# Antibody Fv variants against leghemoglobin

Target, leghemoglobin from Phaseolus vulgaris: GAFTEKQEALVNSSWEAFKGNIPQYSVVFYTSILEKAPAAKNLFSFLANGVDPTNPKLTAHAESLFGLVRDSAAQLRANGAVVADAALGSIHSQKALNDSQFLVVKEALLKTLKEAVGDKWTDELSTALELAYDEFAAGIKKAYA

Starting Fv (heavy and light chains prefixed H: and L:, each numbered sequentially): VH: QVQLQESGPGLVKPSETLSLTCTVSGFSIKYKFWHWVRQAPGKGLEWLGVIFNGKKTEYNTPFTSRLTISVDTSKNQFSLKLSSVTAADTAVYYCAREGEDVVAHWGQGTLVTVSS VL: EIVLTQSPDFQSVTPKEKVTITCRASQSVDSSLHWYQQKPDQSPKLLIKHISELVSGIPSRFSGSGSGTDFTLTINSLEAEDAATYYCQQDKNLSLTFGQGTKLEIK

Modelled complex:
């Protein structure tokens, strides 16, 4: 069905929670990715020496990704779809992420937002985030196909 | 296809403010990292600064007191203002965008001459 | 500030010869070292990212190597169209720096 106003509001609230401590949640995010996919350190130069919360490139890229997911929810609400051209993501073009890697990122994003939101986490929020992320990822895949 | 195009006055008087705009088509400027780089005649490339995530900036140290980079999301543009210019600020000015995580997309550049 | 120093500043070379350009960083830049080509009156063009990753569409005669503070761009059989100025660039953090450039001319 259509992405609802309530679903967008839930995604926005989780984004505000993430912004409450970007260095901390960036570490949660990239640590989760490296646990599941250690090779990711070779894809991003800011991960070469581990997950360093004082590295401004690491925190800037995390904030950009989480912001893109928040904006995908807004696009879903306004237009019924997410159209992400090749320049909307931080995906490496020569070795575009496969389905497994998109899932690792999805799991890390959900874990991070669950930690950021804390006691206010609900199944409705989880569903809204999954829908927004899945459409964002589908848009990225179309842009690289 | 992302296109970046610099625009602004080609001649600026000393002590005034140099103001340039980069118009972006084919991609939203709300995301990614947007850079200004300049090149004085016969010289190398010099990074000026970056704006990212809509409003956060980082400036090359010598320019921190004179440089402002800003974004106008409604026009899909980002801008450079460099105050108190001298002849040393004469250069070709480029706007540029990161591809994945490396600067890969460049405008054509615009020459700005600082002369009385 | 991370300073990048290229060598040589200028090189006159014969077609089909091997060309080596070096870039030395004042401190480690890990894998955050990239190479650009700039022809006269043109914008810079990204050739190699992350030390050795050749960008799509760039001829295979270009290669990069190195680690930490010492990096090399190699052109294995120079062609006339490779006459240009080459820059290394680092982006380990948000602040970027470029090397001073190496100009290649064809004899």
């Amino acid at each position: 069905g259509a992405f609802t106003e309530k679903q967008e509001a839930l995604v926005n609230s989780s984004w505000e929670a993430f912004k409450g401590n970007i260095p901390q949640y960036s570490v949660v995010f990239y640590t989760s990715i490296l646990e599941k996919a250690p090779a990711a350190k070779n894809l991003f130069s800011f991960l070469a020496n581990g997950v360093d919360p004082t590295n401004p490139k690491l925190t800037a890229h995390a904030e950009s990704l989480f912001g893109l997911v928040r904006d995908s929810a807004a696009q879903l609400r306004a237009n019924g779809a997410v159209v992400a051209d090749a320049a909307l993501g931080s995906i490496h073009s020569q070795k575009a992420l496969n389905d497994s890697q998109f899932l690792v990122v999805k799991e890390a994003l959900l874990k991070t937002l669950k930690e950021a939101v804390g006691d206010k986490w609900t199944d409705e929020l989880s569903t809204a985030l999954e829908l927004a992320y899945d459409e964002f990822a589908a848009g990225i895949k179309k842009a690289y196909a | 296809q992302v296109q970046l195009q610099e625009s602004g006055p080609g001649l600026v008087k000393p002590s005034e403010t140099l103001s340039l705009t980069c118009t972006v088509s084919g991609f939203s400027i709300k995301y990614k990292f947007w850079h200004w780089v300049r090149q004085a005649p016969g010289k190398g490339l010099e990074w000026l600064g970056v704006i990212f995530n809509g409003k956060k900036t980082e400036y090359n140290t010598p320019f921190t007191s004179r440089l402002t980079i800003s974004v106008d999301t409604s026009k899909n543009q980002f801008s450079l203002k460099l105050s108190s210019v001298t002849a040393a600020d004469t250069a070709v000015y480029y706007c540029a965008r990161e591809g994945e995580d490396v600067v890969a997309h460049w405008g054509q550049g615009t020459l700005v001459t600082v002369s009385s | 500030e991370i300073v990048l120093t290229q060598s040589p500043d200028f090189q006159s070379v014969t077609p089909k010869e091997k060309v080596t350009i070096t870039c030395r960083a004042s401190q480690s830049v890990d894998s955050s070292l990239h190479w650009y080509q700039q022809k006269p009156d043109q914008s810079p063009k990204l050739l190699i990212k992350h030390i050795s990753e050749l960008v799509s569409g760039i001829p295979s005669r270009f290669s990069g190597s190195g680690s930490g503070t010492d990096f090399t761009l190699t052109i294995n059989s120079l062609e006339a169209e490779d006459a240009a100025t080459y820059y290394c660039q680092q982006d380990k953090n948000l602040s970027l720096t470029f090397g001073q450039g190496t100009k290649l001319e064809i004899k």

All structures here are computed, and the binding effects estimated from them have not been tested by experiment.

(1) L:Ser32→Ala alters a CDR-L1 residue that grazes target Ser45. The change is predicted to be very helpful, and the mutant becomes the incumbent. Alanine also only grazes Ser45, but the pose shifts: H:Tyr31 gains contacts with target Trp15 and Ser64, and H:Lys32 with Leu68, while polar links to Asp71 and the packing of H:Phe27 on Ala87 disappear. The benefit may come from this repositioning, since the local contact does not explain it.

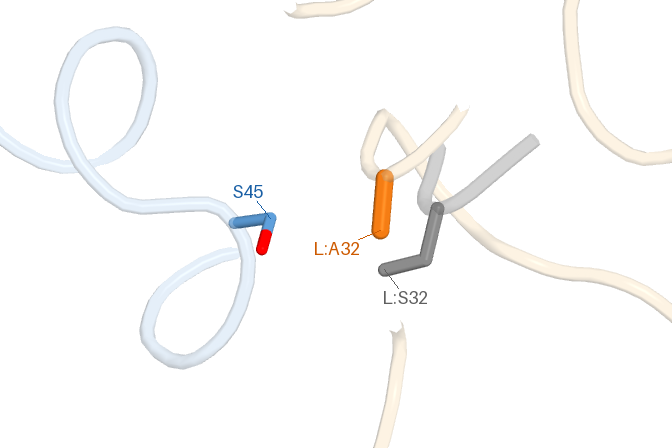
L:Ser32→Ala beside target Ser45, with the old side chain gray, the new one orange and the target blue. Throughout, dashed lines are the polar contacts of just the one model drawn; the text counts only contacts that most of the models share.

(2) L:Ser31→Ile replaces the neighboring serine, also in marginal contact with target Ser45. Predicted to be helpful, it is carried forward. Isoleucine packs against target Asn42 and Ser45, and H:Glu100 gains contact with Leu88. The larger, branched side chain probably covers surface that serine cannot reach.

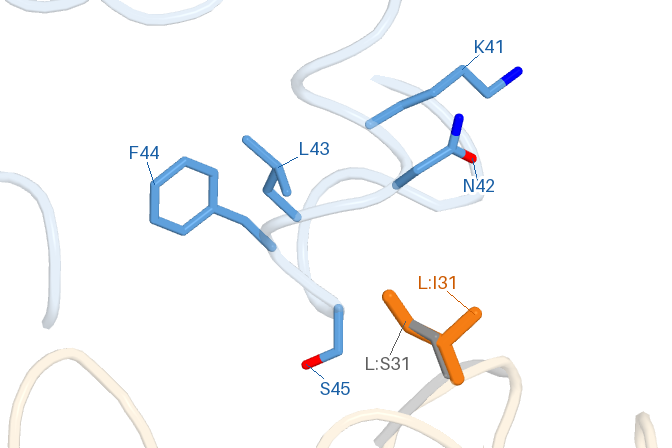
L:Ser31→Ile with target residues Lys41 to Ser45.

(3) H:His105→Tyr changes a CDR-H3 residue that rests on target Ala87 and Ile91 and hydrogen-bonds to the Ala87 backbone. The predicted effect is neutral, so the incumbent stays. Tyrosine reproduces these contacts, suggesting that either ring serves, although light-chain contacts with target Ile91 and His92 are lost.

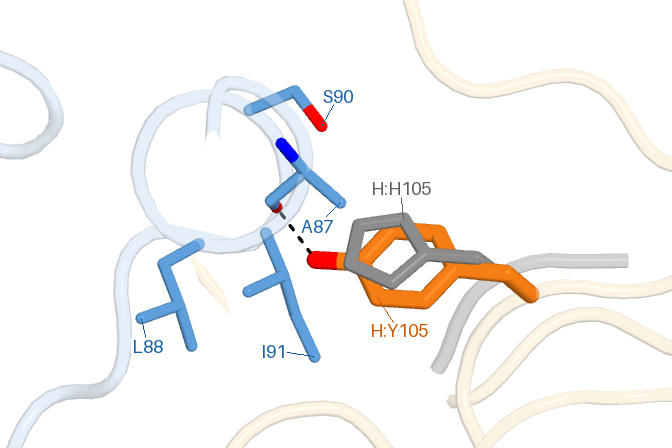
H:His105→Tyr with target Ala87, Leu88, Ser90 and Ile91.

(4) H:Glu100→Phe replaces a CDR-H3 glutamate that lies against target Leu88 and His92 and hydrogen-bonds to the latter. This change is predicted to be helpful and joins the incumbent. Phenylalanine packs against both residues without the hydrogen bond, and H:Asp101 gains contacts with target Ser45 and Phe46. A nonpolar side chain likely suits the Leu88 surface better than a carboxylate, outweighing losses that include the salt bridge from H:Lys32 to target Asp85.

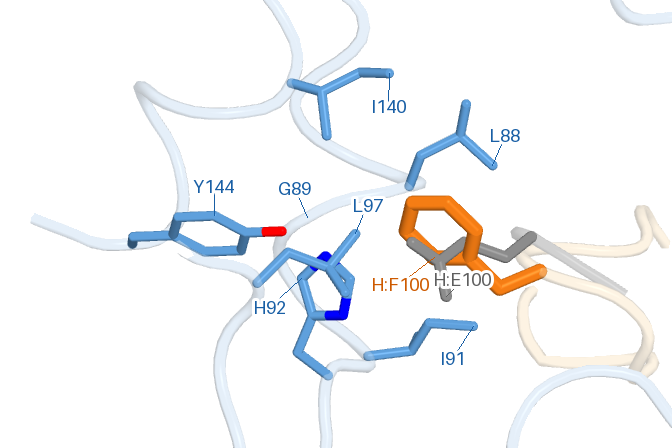
H:Glu100→Phe with target Leu88, Ile91, His92, Leu97, Ile140 and Tyr144.

(5) H:Phe27→Met affects a CDR-H1 residue that skims target Val83, Ala84, Asp85 and Ala87. It is predicted to be harmless but brings no gain and is not kept. Methionine brushes only Asp85 and Ala87, so the position appears peripheral.

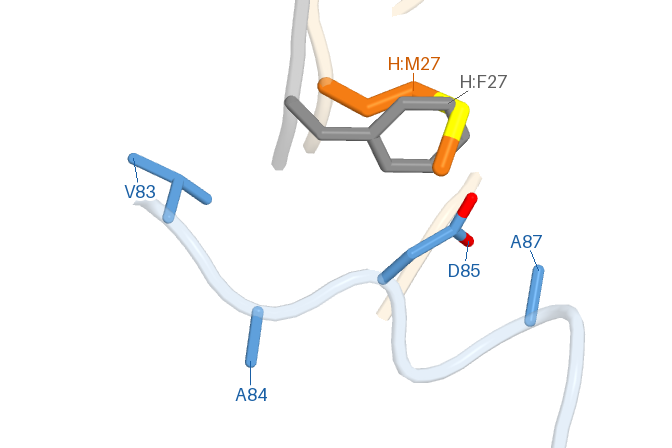
H:Phe27→Met with target Val83, Ala84, Asp85 and Ala87.

(6) H:Phe52→Asp substitutes an acid for the CDR-H2 ring that sits on target Ala60. The change is predicted to be harmful, and phenylalanine stays. Aspartate scarcely reaches Ala60, and CDR-H1 gains hydrogen bonds to target Gly67 and Asp71 but loses packing on Trp15 and Leu68. A charge is probably costly beside the nonpolar alanine.

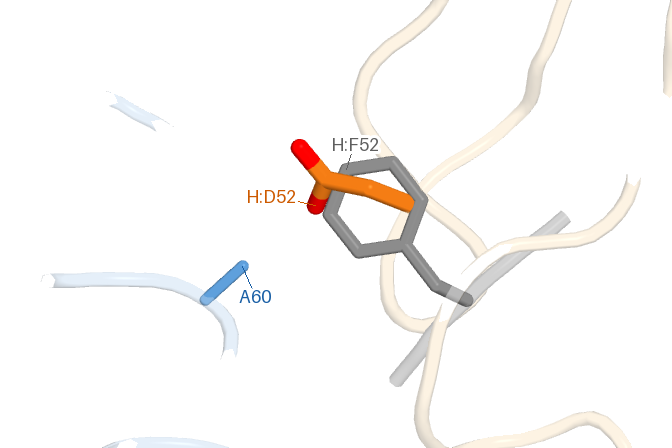
H:Phe52→Asp with target Ala60.

(7) H:Phe100→Leu exchanges the ring lying against target Leu88 and His92 for an aliphatic group. The prediction is neutral, leaving the incumbent in place. Leucine keeps the packing on Leu88 alone, while H:Lys32 regains its salt bridge and H:Asp101 loses target Phe46. Hydrophobicity seems to matter more here than aromaticity.

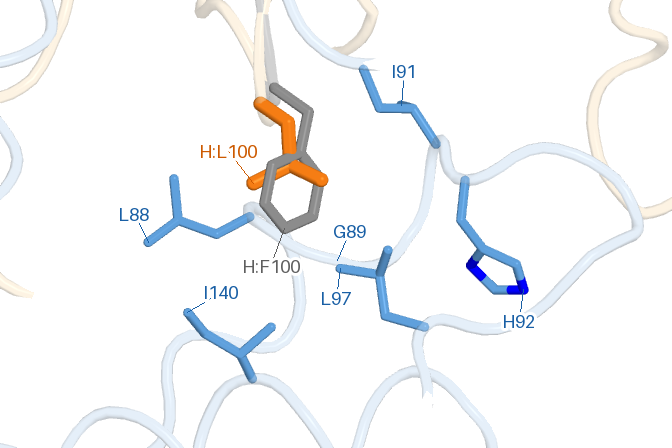
H:Phe100→Leu with target Leu88, Ile91, His92, Leu97 and Ile140.

(8) L:Asn93→Gly removes a CDR-L3 side chain at a position in faint contact with target Lys57. Removal is predicted to be harmless, without displacing the incumbent. Glycine retains the faint contact, although H:Asp101 loses a hydrogen bond to target Ser45 and its packing on Phe46. The asparagine side chain probably contributes little.

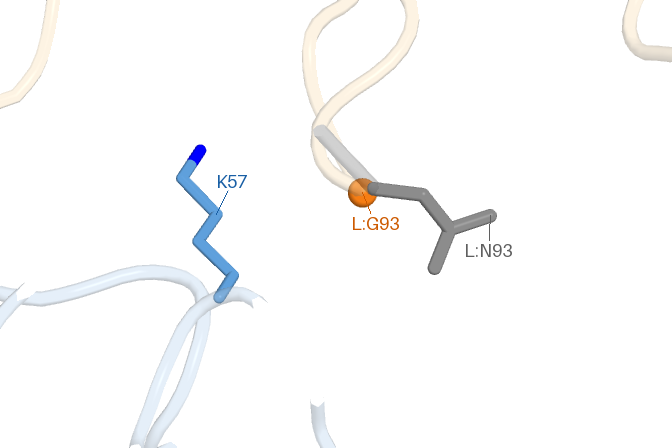
L:Asn93→Gly with target Lys57.

(9) H:Lys56→Leu replaces the CDR-H2 lysine that forms a salt bridge with target Glu63. Predicted to be harmful, it is set aside. Leucine merely brushes target Pro56 and Ala60, and H:Asn53 loses its hydrogen bond to the Ala60 backbone. Loss of the charge pair is the likely cause, and extra packing by H:Phe52 does not appear to compensate.

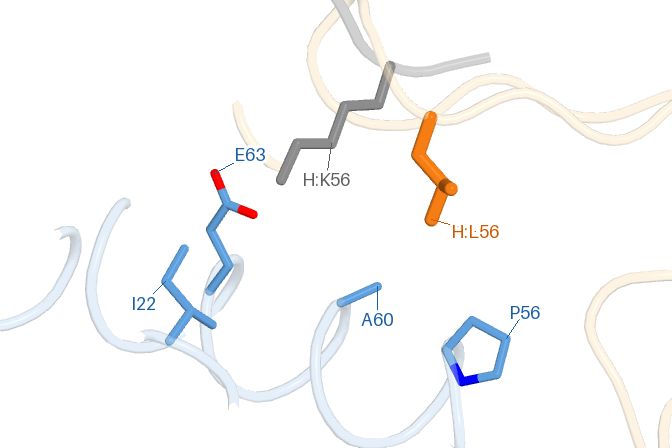
H:Lys56→Leu with target Ile22, Pro56, Ala60 and Glu63.

(10) H:Phe33→Arg changes a CDR-H1 ring nestled against target Ala60, His61 and Ser64. The predicted effect is very harmful, and the incumbent stands. Arginine gives up that packing and places its positive charge near target Lys57. The pose shifts, breaking CDR-H1 contacts with target Trp15 and Leu68. Repulsion and lost packing probably both contribute.

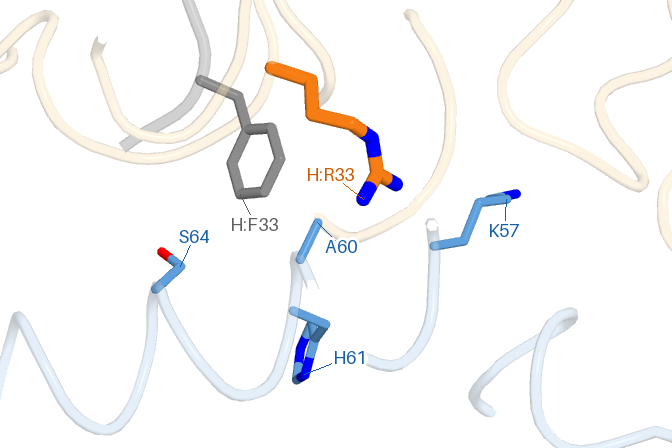
H:Phe33→Arg with target Lys57, Ala60, His61 and Ser64.

(11) H:Phe52→Leu again replaces the ring on target Ala60. This change is predicted to be harmless, though it is not adopted. Leucine makes little contact with Ala60, and among several nearby adjustments H:Lys55 gains a salt bridge to target Glu63. Because leucine and aspartate both loosen the packing, the penalty in mutant 6 more likely reflects charge or polarity than loss of the ring.

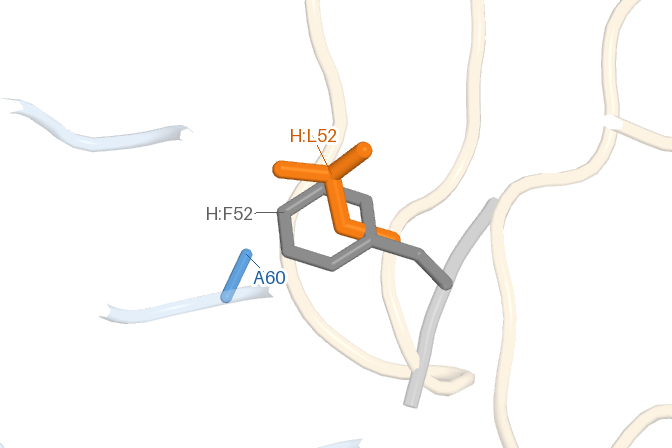
H:Phe52→Leu with target Ala60.

(12) L:Ser56→Gly trims a CDR-L2 residue lying just within reach of target Ser90 and Ser93. No appreciable effect is predicted, and serine is retained. Glycine lightly contacts target His92 instead, consistent with an undemanding position at the rim.

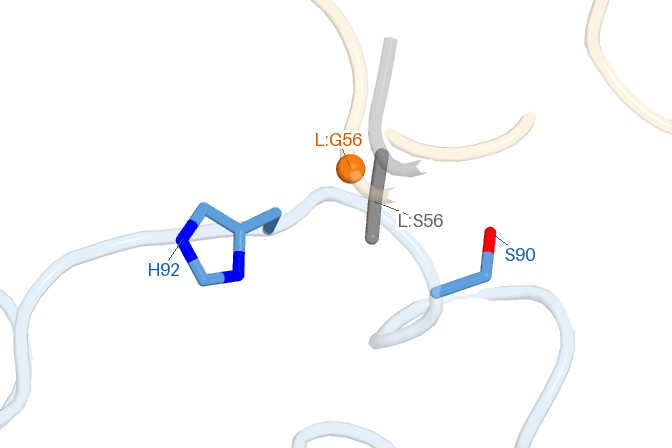
L:Ser56→Gly with target Ser90 and His92.

(13) H:Tyr31→His alters a CDR-H1 residue that packs against target Trp15, Ser64, Gly67, Leu68 and Asp71, with hydrogen bonds to Arg70 and, through its own backbone, Ser64. The change is predicted to be harmful and is dropped. Histidine keeps the packing on Gly67, Leu68 and Asp71 and hydrogen-bonds to Asp71, but loses Trp15, Ser64 and Arg70. The smaller ring apparently cannot span the whole patch.

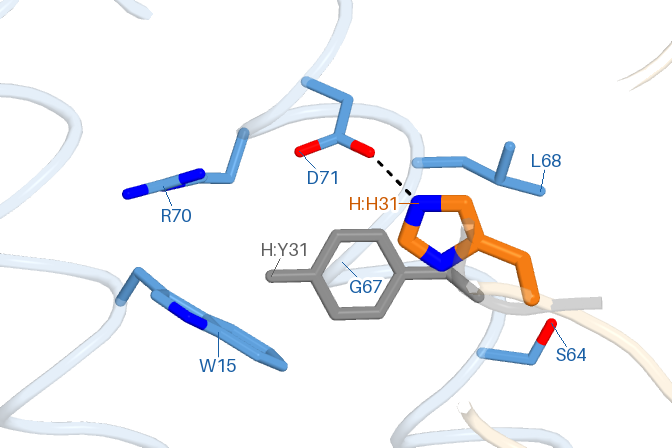
H:Tyr31→His with target Trp15, Ser64, Gly67, Leu68, Arg70 and Asp71.

(14) L:Leu54→Ser replaces a CDR-L2 leucine that grazes target Gln94. With a neutral prediction, the incumbent is unchanged. Serine hydrogen-bonds through its backbone to target Ser93, but such a bond at the edge of the interface probably adds little.

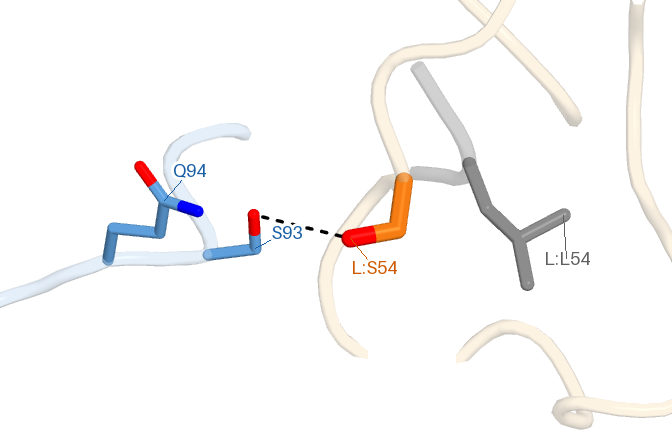
L:Leu54→Ser with target Ser93 and Gln94.

The best design is mutant 4, which carries L:Ser32→Ala, L:Ser31→Ile and H:Glu100→Phe and is predicted to be far better than the starting Fv.

Its sequence: VH: QVQLQESGPGLVKPSETLSLTCTVSGFSIKYKFWHWVRQAPGKGLEWLGVIFNGKKTEYNTPFTSRLTISVDTSKNQFSLKLSSVTAADTAVYYCAREGFDVVAHWGQGTLVTVSS VL: EIVLTQSPDFQSVTPKEKVTITCRASQSVDIALHWYQQKPDQSPKLLIKHISELVSGIPSRFSGSGSGTDFTLTINSLEAEDAATYYCQQDKNLSLTFGQGTKLEIK

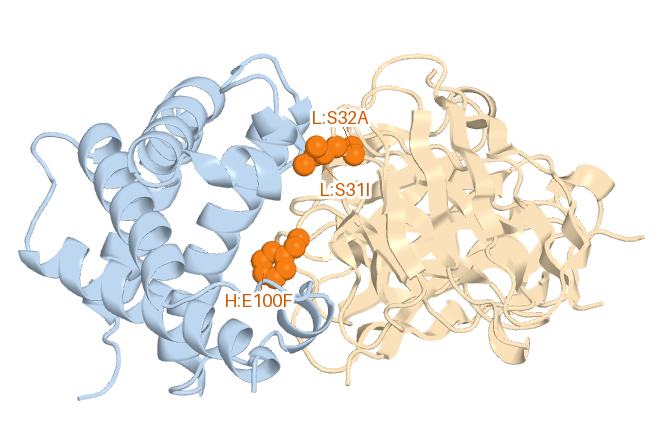
The final complex, with the target pale blue, the binder pale orange and side chains that differ from the start as orange spheres.

Against this target, the predictions favor large aromatic side chains in CDR-H1: H:Tyr31 across the patch around target Trp15 and Leu68, and H:Phe33 on Ala60, His61 and Ser64. They favor nonpolar residues, either phenylalanine or leucine, at H:100 against target Leu88 and at H:52 near Ala60. In CDR-L1, they prefer L:Ile31 and L:Ala32 to serine.

Complementary charge is favored at H:Lys56, opposite target Glu63. The final model also pairs H:Asp101 and L:Asp91 with target Lys57, H:Lys30 with Asp71, and H:Arg97 with Asp85, although no mutant changes these binder residues. Positions H:27, H:105, L:54, L:56 and L:93 each tolerate the one alternative tried. The predictions argue against acids at H:52 and H:100, a smaller ring at H:31, loss of the positive charge at H:56 and, most strongly, arginine at H:33 beside target Lys57.